A proline in a loop of the transcription elongation factor GreA is our landmark today. Around it lie aromatic and aliphatic side chains on strands, with acidic loops nearby, and our binder is a helical miniprotein of 81 residues. Every complex I describe is a predicted structure, and every effect on binding is judged from those models, not measured.

Here is the target: MTATSENVAWLTQDAYDRLKQELEHLMGPARLEIAKRIEEARAEGDLSENGGYHAAKEEQGKQEARIHQLQQLLQRAQVGDPPDDGVVEPGMIVEIRFEGDDDVERFLLGSRELASLDNSVDLDVYSLKSPLGAAISGKKVGDTASYQAPNGSTITVEVVSAKPYGA

And here is the starting binder, our first parent sequence: SSPREEVRALIRDIEILLAYVKEQMRRTKDEDRKRKLRDLFNILLALRIFLRKNPNIKITNPIVEENILLIVREIGMVVEQ

Structure prediction before any mutation:
């Protein structure tokens, strides 16, 4: 299956299922629980001084924002293995090698939603608008790409791997 | 020391800075600071590539000096956060 939009994000089936389960939990049981906590705090009769009420309302807002975020991500997700040609697409974990280096650098391409979902502090995110992100988008594993450093110099990288988030 | 030896020493200093900047990018949660660190990383990388291609250049060469001054300025911007 060919995805032709810069808004598409590749996910493994396992990652998709975990995110879908979280969304269903937030839309169902979690909504009910937070509504119950708010009603119990309200029933105590002093909302202006009730820290539990205000904390519950704040949590409700965060949960609703998370629901929206998950809905947007899952609507544009592509599930499965990437094409056998290894094309770099948004939502993938990409490994590159900078010219002259032996080491491989690993990052998530162009999906701040995925980065915020699990708060992974070990995985850098490069936007599609960044020079590196733009240069490697659409490249295949084994290709080279070049972009400009802030001083105007050309930096060249080799694409080493591109895999869906979750792999 | 010869120009070649000085270039090699500068490359080693750049490699130390590259490792430090990579660690700082991993640790920071501030997007503005991370962007500044990525700019610094790319400037360091570009200078190392240039020096590897010009192993006998004098480190007093204007191109090298200009990039060293840029690196120092970018470090100052990152440190002030």
């Amino acid at each position: 299956m060919t995805a032709t939009s810069e808004n598409v994000a590749w996910l493994t089936q396992d990652a998709y299922d975990r995110l879908k389960q979280e969304l269903e939990h937030l839309m169902g049981p979690a909504r009910l629980e937070i509504a119950k906590r708010i009603e119990e705090a309200r029933a105590e009769g002093d909302l202006s001084e009730n820290g539990g009420y205000h904390a519950a309302k704040e949590e409700q807002g965060k949960q609703e924002a998370r629901i929206h975020q998950l809905q947007q991500l899952l609507q544009r997700a592509q599930v499965g293995d990437p094409p056998d040609d290894g094309v770099v697409e948004p939502g993938m974990i990409v490994e590159i090698r900078f010219e002259g280096d032996d080491d491989v650098e690993r990052f998530l391409l162009g999906s701040r939603e995925l980065a915020s979902l699990d708060n992974s502090v070990d995985l850098d995110v490069y936007s599609l608008k960044s020079p590196l992100g733009a240069a490697i988008s659409g490249k295949k594993v084994g290709d080279t790409a070049s972009y400009q450093a802030p001083n105007g110099s050309t930096i060249t990288v080799e694409v080493v791997s591109a895999k869906p988030y979750g792999a | 020391s010869s120009p070649r030896e000085e270039v090699r020493a500068l490359i080693r200093d750049i490699e130390i800075l590259l490792a430090y900047v990579k660690e700082q990018m991993r640790r920071t949660k501030d997007e503005d600071r991370k962007r500044k660190l990525r700019d610094l990383f790319n400037i360091l990388l570009a200078l190392r590539i240039f020096l590897r291609k010009n192993p006998n250049i004098k480190i007093t060469n204007p191109i090298v000096e200009e990039n060293i001054l840029l690196i120092v300025r970018e470090i100052g911007m990152v440190v002030e956060q």

We begin with E74Y, in the binder's third helix, where Glu74 has no steady contact with the target. Swapping in tyrosine is predicted to make a stronger binder, and the edit joins the parent sequence. The ring only grazes the target's Pro150, while binder Glu31 loses its salt bridge to Arg112. Aromatic rings suit proline, and shedding a negative charge may help against an acidic target.

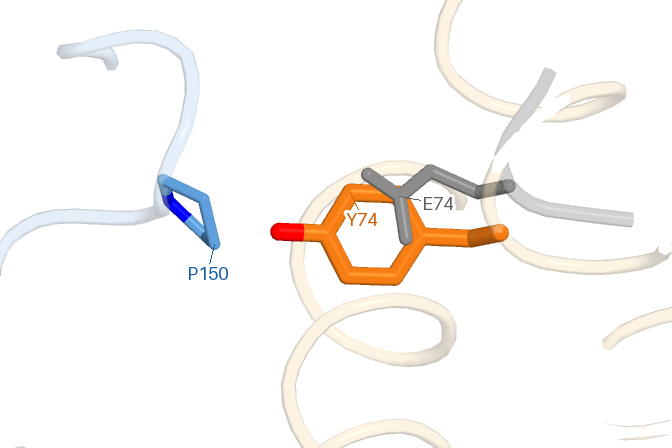
E74Y beside the target's Pro150, with the old side chain gray, the new one orange and target residues blue. The close-ups each come from a single predicted structure, whose polar contacts are dashed; the description keeps to bonds found in a majority of the models.

In the same helix, N67Q lengthens an asparagine that hydrogen-bonds to the target's Asn151. Following this edit, the modelled complex is less stable, so Asn67 stays. Glutamine keeps the bond and even adds packing on Asn151, so the contacts don't explain the loss.

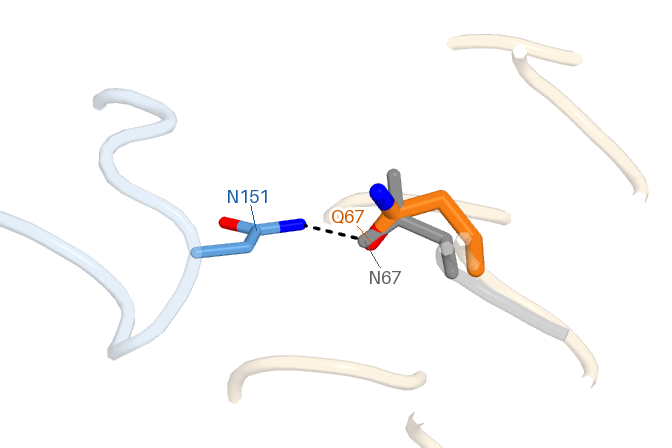
N67Q with the target's Asn151.

Now R38Y, in the second helix. Arg38 hydrogen-bonds to the backbone of the target's Val125 and rests on Tyr126. In this binder, tyrosine leaves predicted binding about the same, and we keep arginine. The ring lies against Tyr126, Ser130 and Pro131 and bonds to the Leu132 backbone, apparently an even trade.

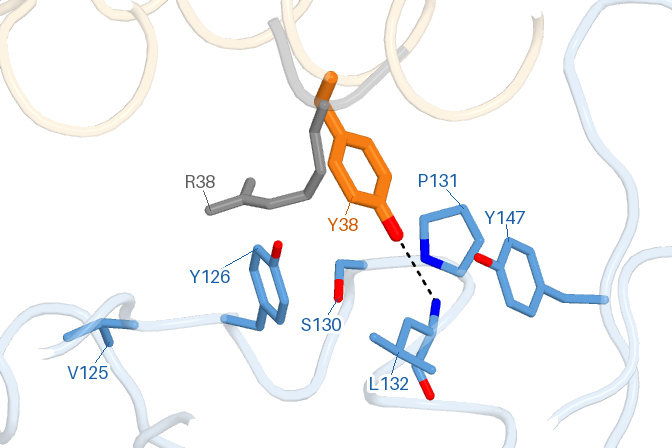
R38Y among the target's Val125, Tyr126, Ser130, Pro131 and Leu132.

The next trial combines R38M, N42K and I43S. Alongside Arg38, this replaces Asn42, which hydrogen-bonds to the target's Tyr147 and packs against it, Ala149 and Ile155, and Ile43, which sits on Pro150. Swapping in all three is expected to leave a far weaker binder, and they are dropped. The model finds no reliable placement on the target, and this trial alone cannot assign the blame.

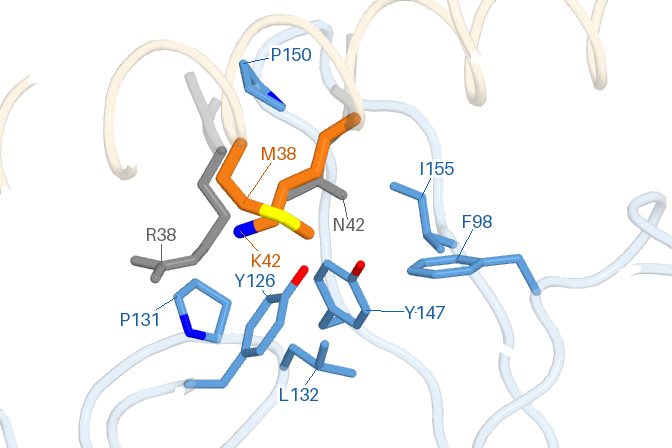
N42K and R38M near the target's Tyr126, Tyr147, Pro150 and Ile155.

L45I changes a leucine lying on the target's Phe98 and Ile155. Following this edit, the computed complex is more stable, and Ile45 enters the parent sequence. It touches the same residues, while binder Ala46 gains Ile155 and Asn42 lets go of Ala149. Perhaps branching closer to the backbone seats the helix better on this hydrophobic patch.

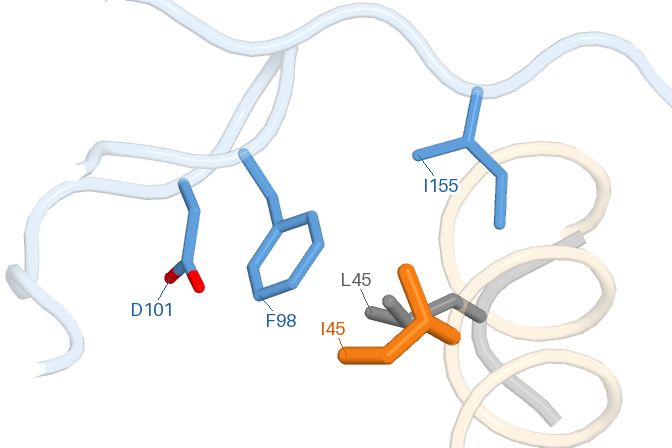
L45I against the target's Phe98 and Ile155.

With R38E, we reverse the charge of the arginine that contacts the target's Val125 and Tyr126. In this binder, the edit makes little difference to predicted binding and is not kept. Glutamate merely brushes Ser130. Elsewhere, binder Arg52 loses its backbone bond to Gly100 and Lys53 its salt bridge to Glu99, while Asn42 regains Ala149. I infer that the arginine's contacts are dispensable.

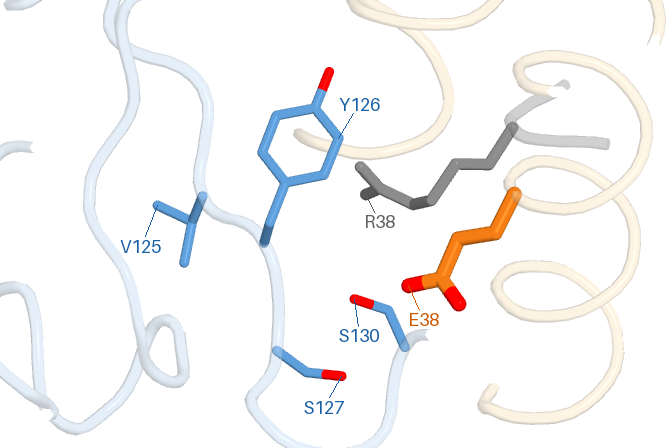
R38E near the target's Val125, Tyr126 and Ser130.

Now take N42K alone, replacing the asparagine that bonds to the target's Tyr147 and nestles against Ile155. Swapping in lysine gives a far weaker binder in the prediction, so Asn42 remains. No convincing bound arrangement emerges. A long, charged side chain probably cannot fit where a compact amide both packs and bonds, and this edit could suffice to explain the earlier triple's result.

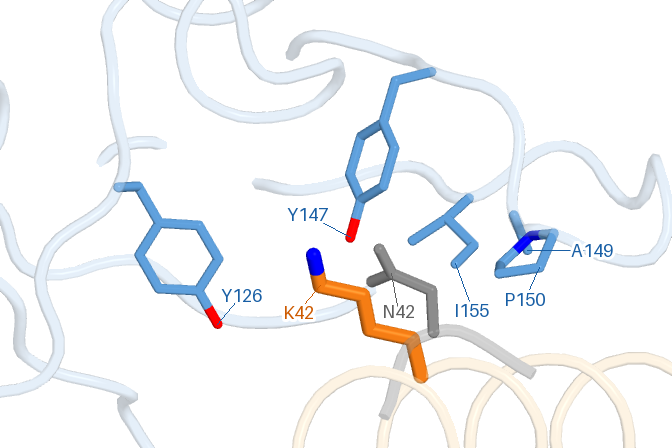
N42K by the target's Tyr147, Ala149 and Ile155.

Over in the first helix, K22M replaces a lysine that forms a salt bridge with the target's Glu105. Following this edit, the complex is predicted to be less stable, and we retain Lys22. Methionine hardly reaches Glu105. It offers similar length without the charge, suggesting that the charge is what counts.

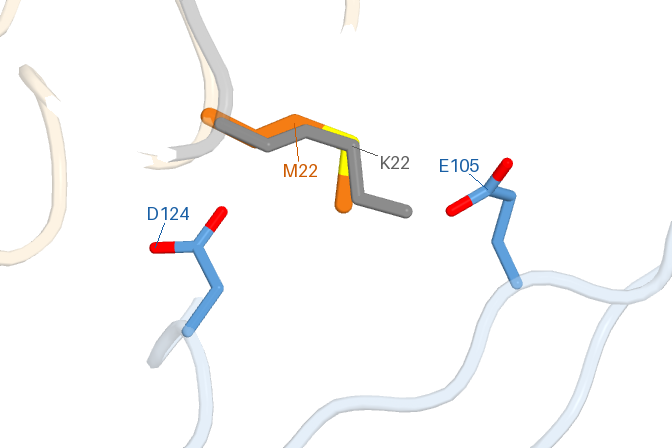
K22M near the target's Glu105 and Asp124.

Next come D39E, F41R and R52F together. Asp39 rests on the target's Pro150, Phe41 on Phe98, and Arg52, in the parent's model, bonds to the Gly100 backbone and pairs with Asp101. In this binder, the combination sharply reduces modelled binding and is set aside. Glu39 keeps Pro150, and Arg41 touches Phe98 while bonding to Glu105 and Tyr126, but Phe52 finds no steady partner. Binder Lys22 switches from Glu105 to Asp101 and Asp103, and Arg26 loses Asp122. Giving up aromatic packing or the charge at 52 could be costly, but we cannot separate them.

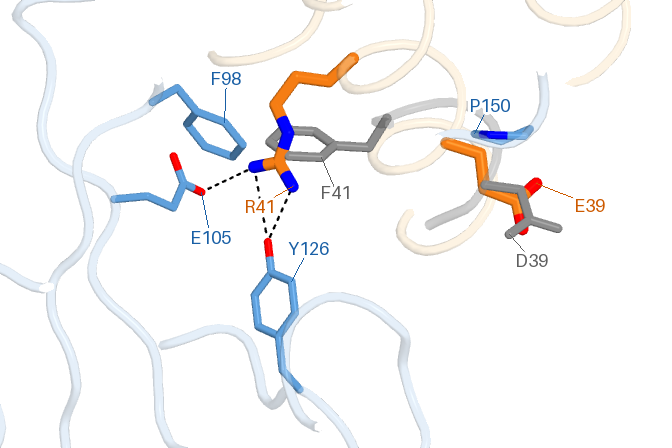
F41R and D39E with the target's Phe98, Glu105, Tyr126 and Pro150.

A46R enlarges the alanine that sits against the target's Ile155. Swapping in arginine is predicted to leave a much weaker binder, so the parent sequence stands. Arg46 lies on Ser153 instead, and binder Ile45 also loses Ile155. A charge may be unwelcome beside this hydrophobic patch.

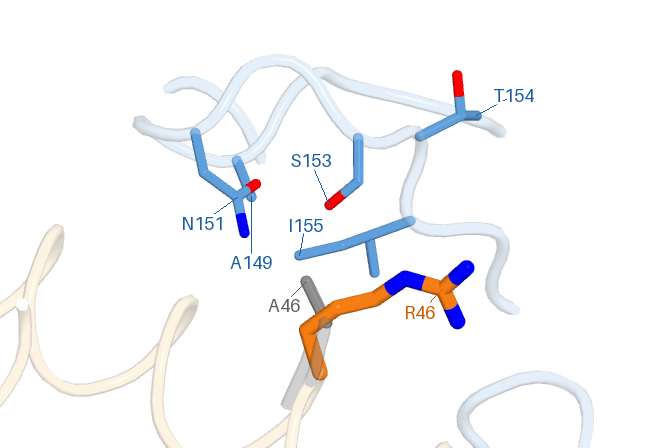
A46R near the target's Ser153 and Ile155.

Consider K22H, R38W and I45W, which put rings in place of the lysine paired with the target's Glu105, the arginine on Val125 and Tyr126, and the isoleucine on Phe98 and Ile155. Following these edits, the computed complex is far less stable, and none is kept. The binder has no dependable docked position. Crowding at 45 and a lost charge at 22 are both plausible causes.

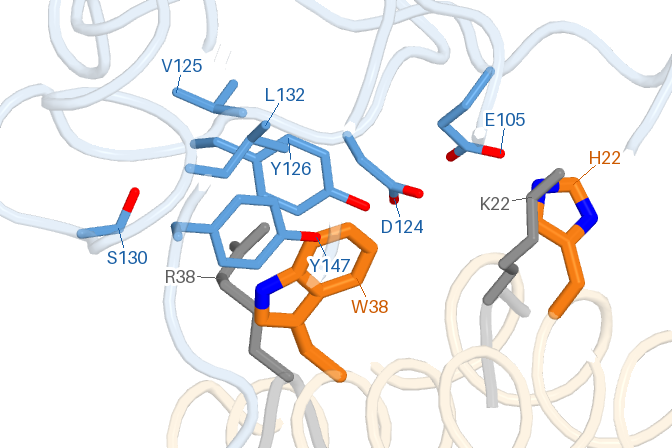
R38W and K22H near the target's Glu105, Val125 and Tyr126.

Another trial joins R38Q, I43R and R52A, changing the residues on the target's Val125 and Tyr126, on Pro150, and on Gly100 and Asp101, respectively. In this binder, they greatly reduce expected binding and are discarded. Again the model cannot place the binder with confidence. Since position 38 tolerates quite different residues, I suspect the charge introduced at 43 or removed at 52, though neither is isolated.

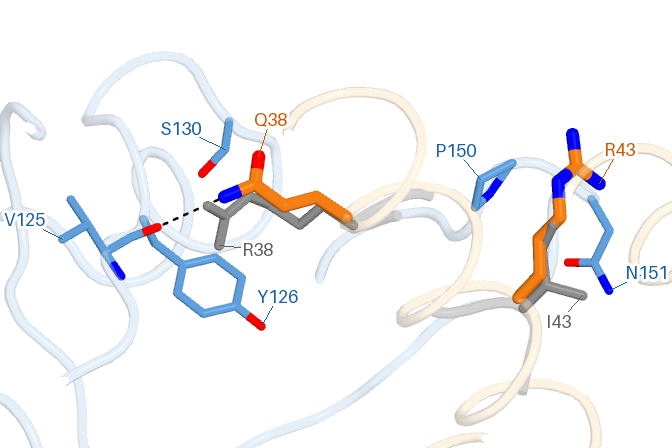
R38Q and I43R near the target's Val125, Tyr126, Pro150 and Asn151.

Now D39E, R52Q and L70F. Asp39 contacts the target's Pro150, Arg52 holds Gly100 and Asp101, and Leu70 leans on Asn151. Swapping in this set yields a far weaker predicted binder, and the parent sequence is unchanged. Glu39 and Phe70 keep their partners, but Gln52 only skims Gly100, and binder Arg26 loses Asp122. Arg52's missing salt bridge is a recurring suspect, although D39E recurs too.

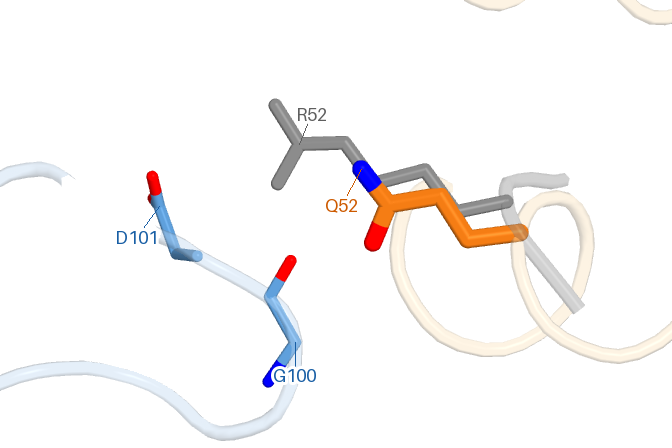
R52Q beside the target's Gly100 and Asp101.

A46F returns us to the alanine on the target's Ile155. Following this edit, the modelled complex is about equally stable, and alanine stays. Like arginine, phenylalanine moves onto Ser153, and binder Ile45 loses Ile155. Those shifts therefore don't explain arginine's penalty, which more likely reflects charge than bulk.

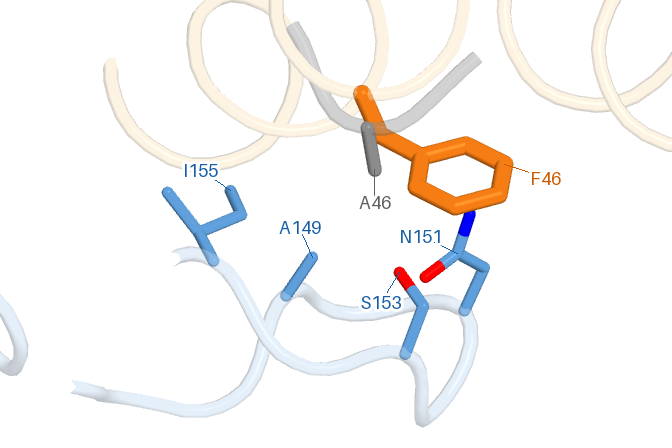
A46F near the target's Ser153 and Ile155.

Then we have E15S, I43L and N61D. Ile43 packs against the target's Pro150, whereas Glu15 in the first helix and Asn61 in a loop have no steady contacts. In this binder, the trio boosts predicted binding, and all three are carried forward. Leu43 covers both Pro150 and Asn151, while Ser15 and Asp61 still lack steady partners. Binder Phe41 gains Glu105, Asn42 regains Ala149 and Arg48 pairs with Asp103, though Ile45 loses Ile155, Arg52 loses Gly100 and Lys53 loses Glu99. Leucine's wider reach may help, but no single edit can claim the credit.

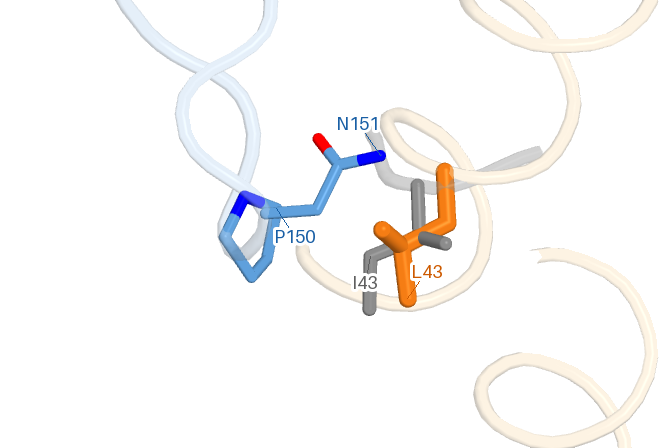
I43L against the target's Pro150 and Asn151.

That gives our best design, carrying E15S, I43L, L45I, N61D and Y74 from the E74Y edit, and predicted to bind far better than the start: SSPREEVRALIRDISILLAYVKEQMRRTKDEDRKRKLRDLFNLLIALRIFLRKNPNIKITDPIVEENILLIVRYIGMVVEQ

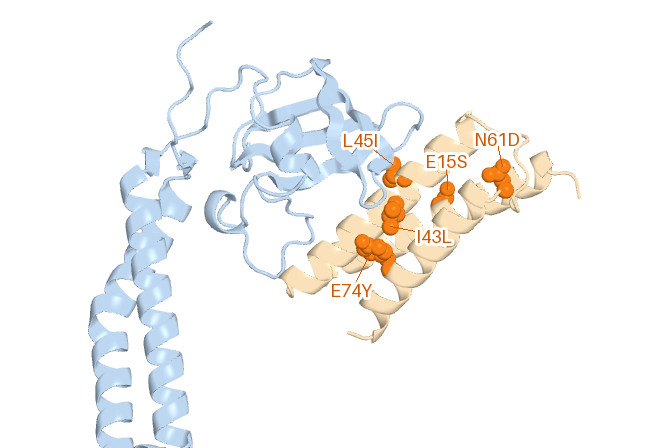
The whole final complex, with the target pale blue, the binder pale orange and side chains that differ from the start as orange spheres.

So what does this target want? The predictions favor a largely nonpolar face on the binder's second helix, with Phe41 and Ile45 on the target's Phe98, an uncharged residue at 46 near Ile155 and Ser153, and compact Asn42 bonding to Tyr147. They favor covering the Pro150 and Asn151 loop with Leu43, Leu70 and Tyr74, with Asn67 supplying a hydrogen bond.

Around that core, the models favor positive charges facing the target's acids: Lys22 by Glu105 and Asp103, Arg26 by Asp122, and Arg48 and Arg52 by Asp101, though only Lys22 is tested alone. Position 38 is forgiving. What they advise against is lysine at 42, arginine at 46, lengthening Asn67 and neutralizing Lys22, and, less certainly, giving up Arg52.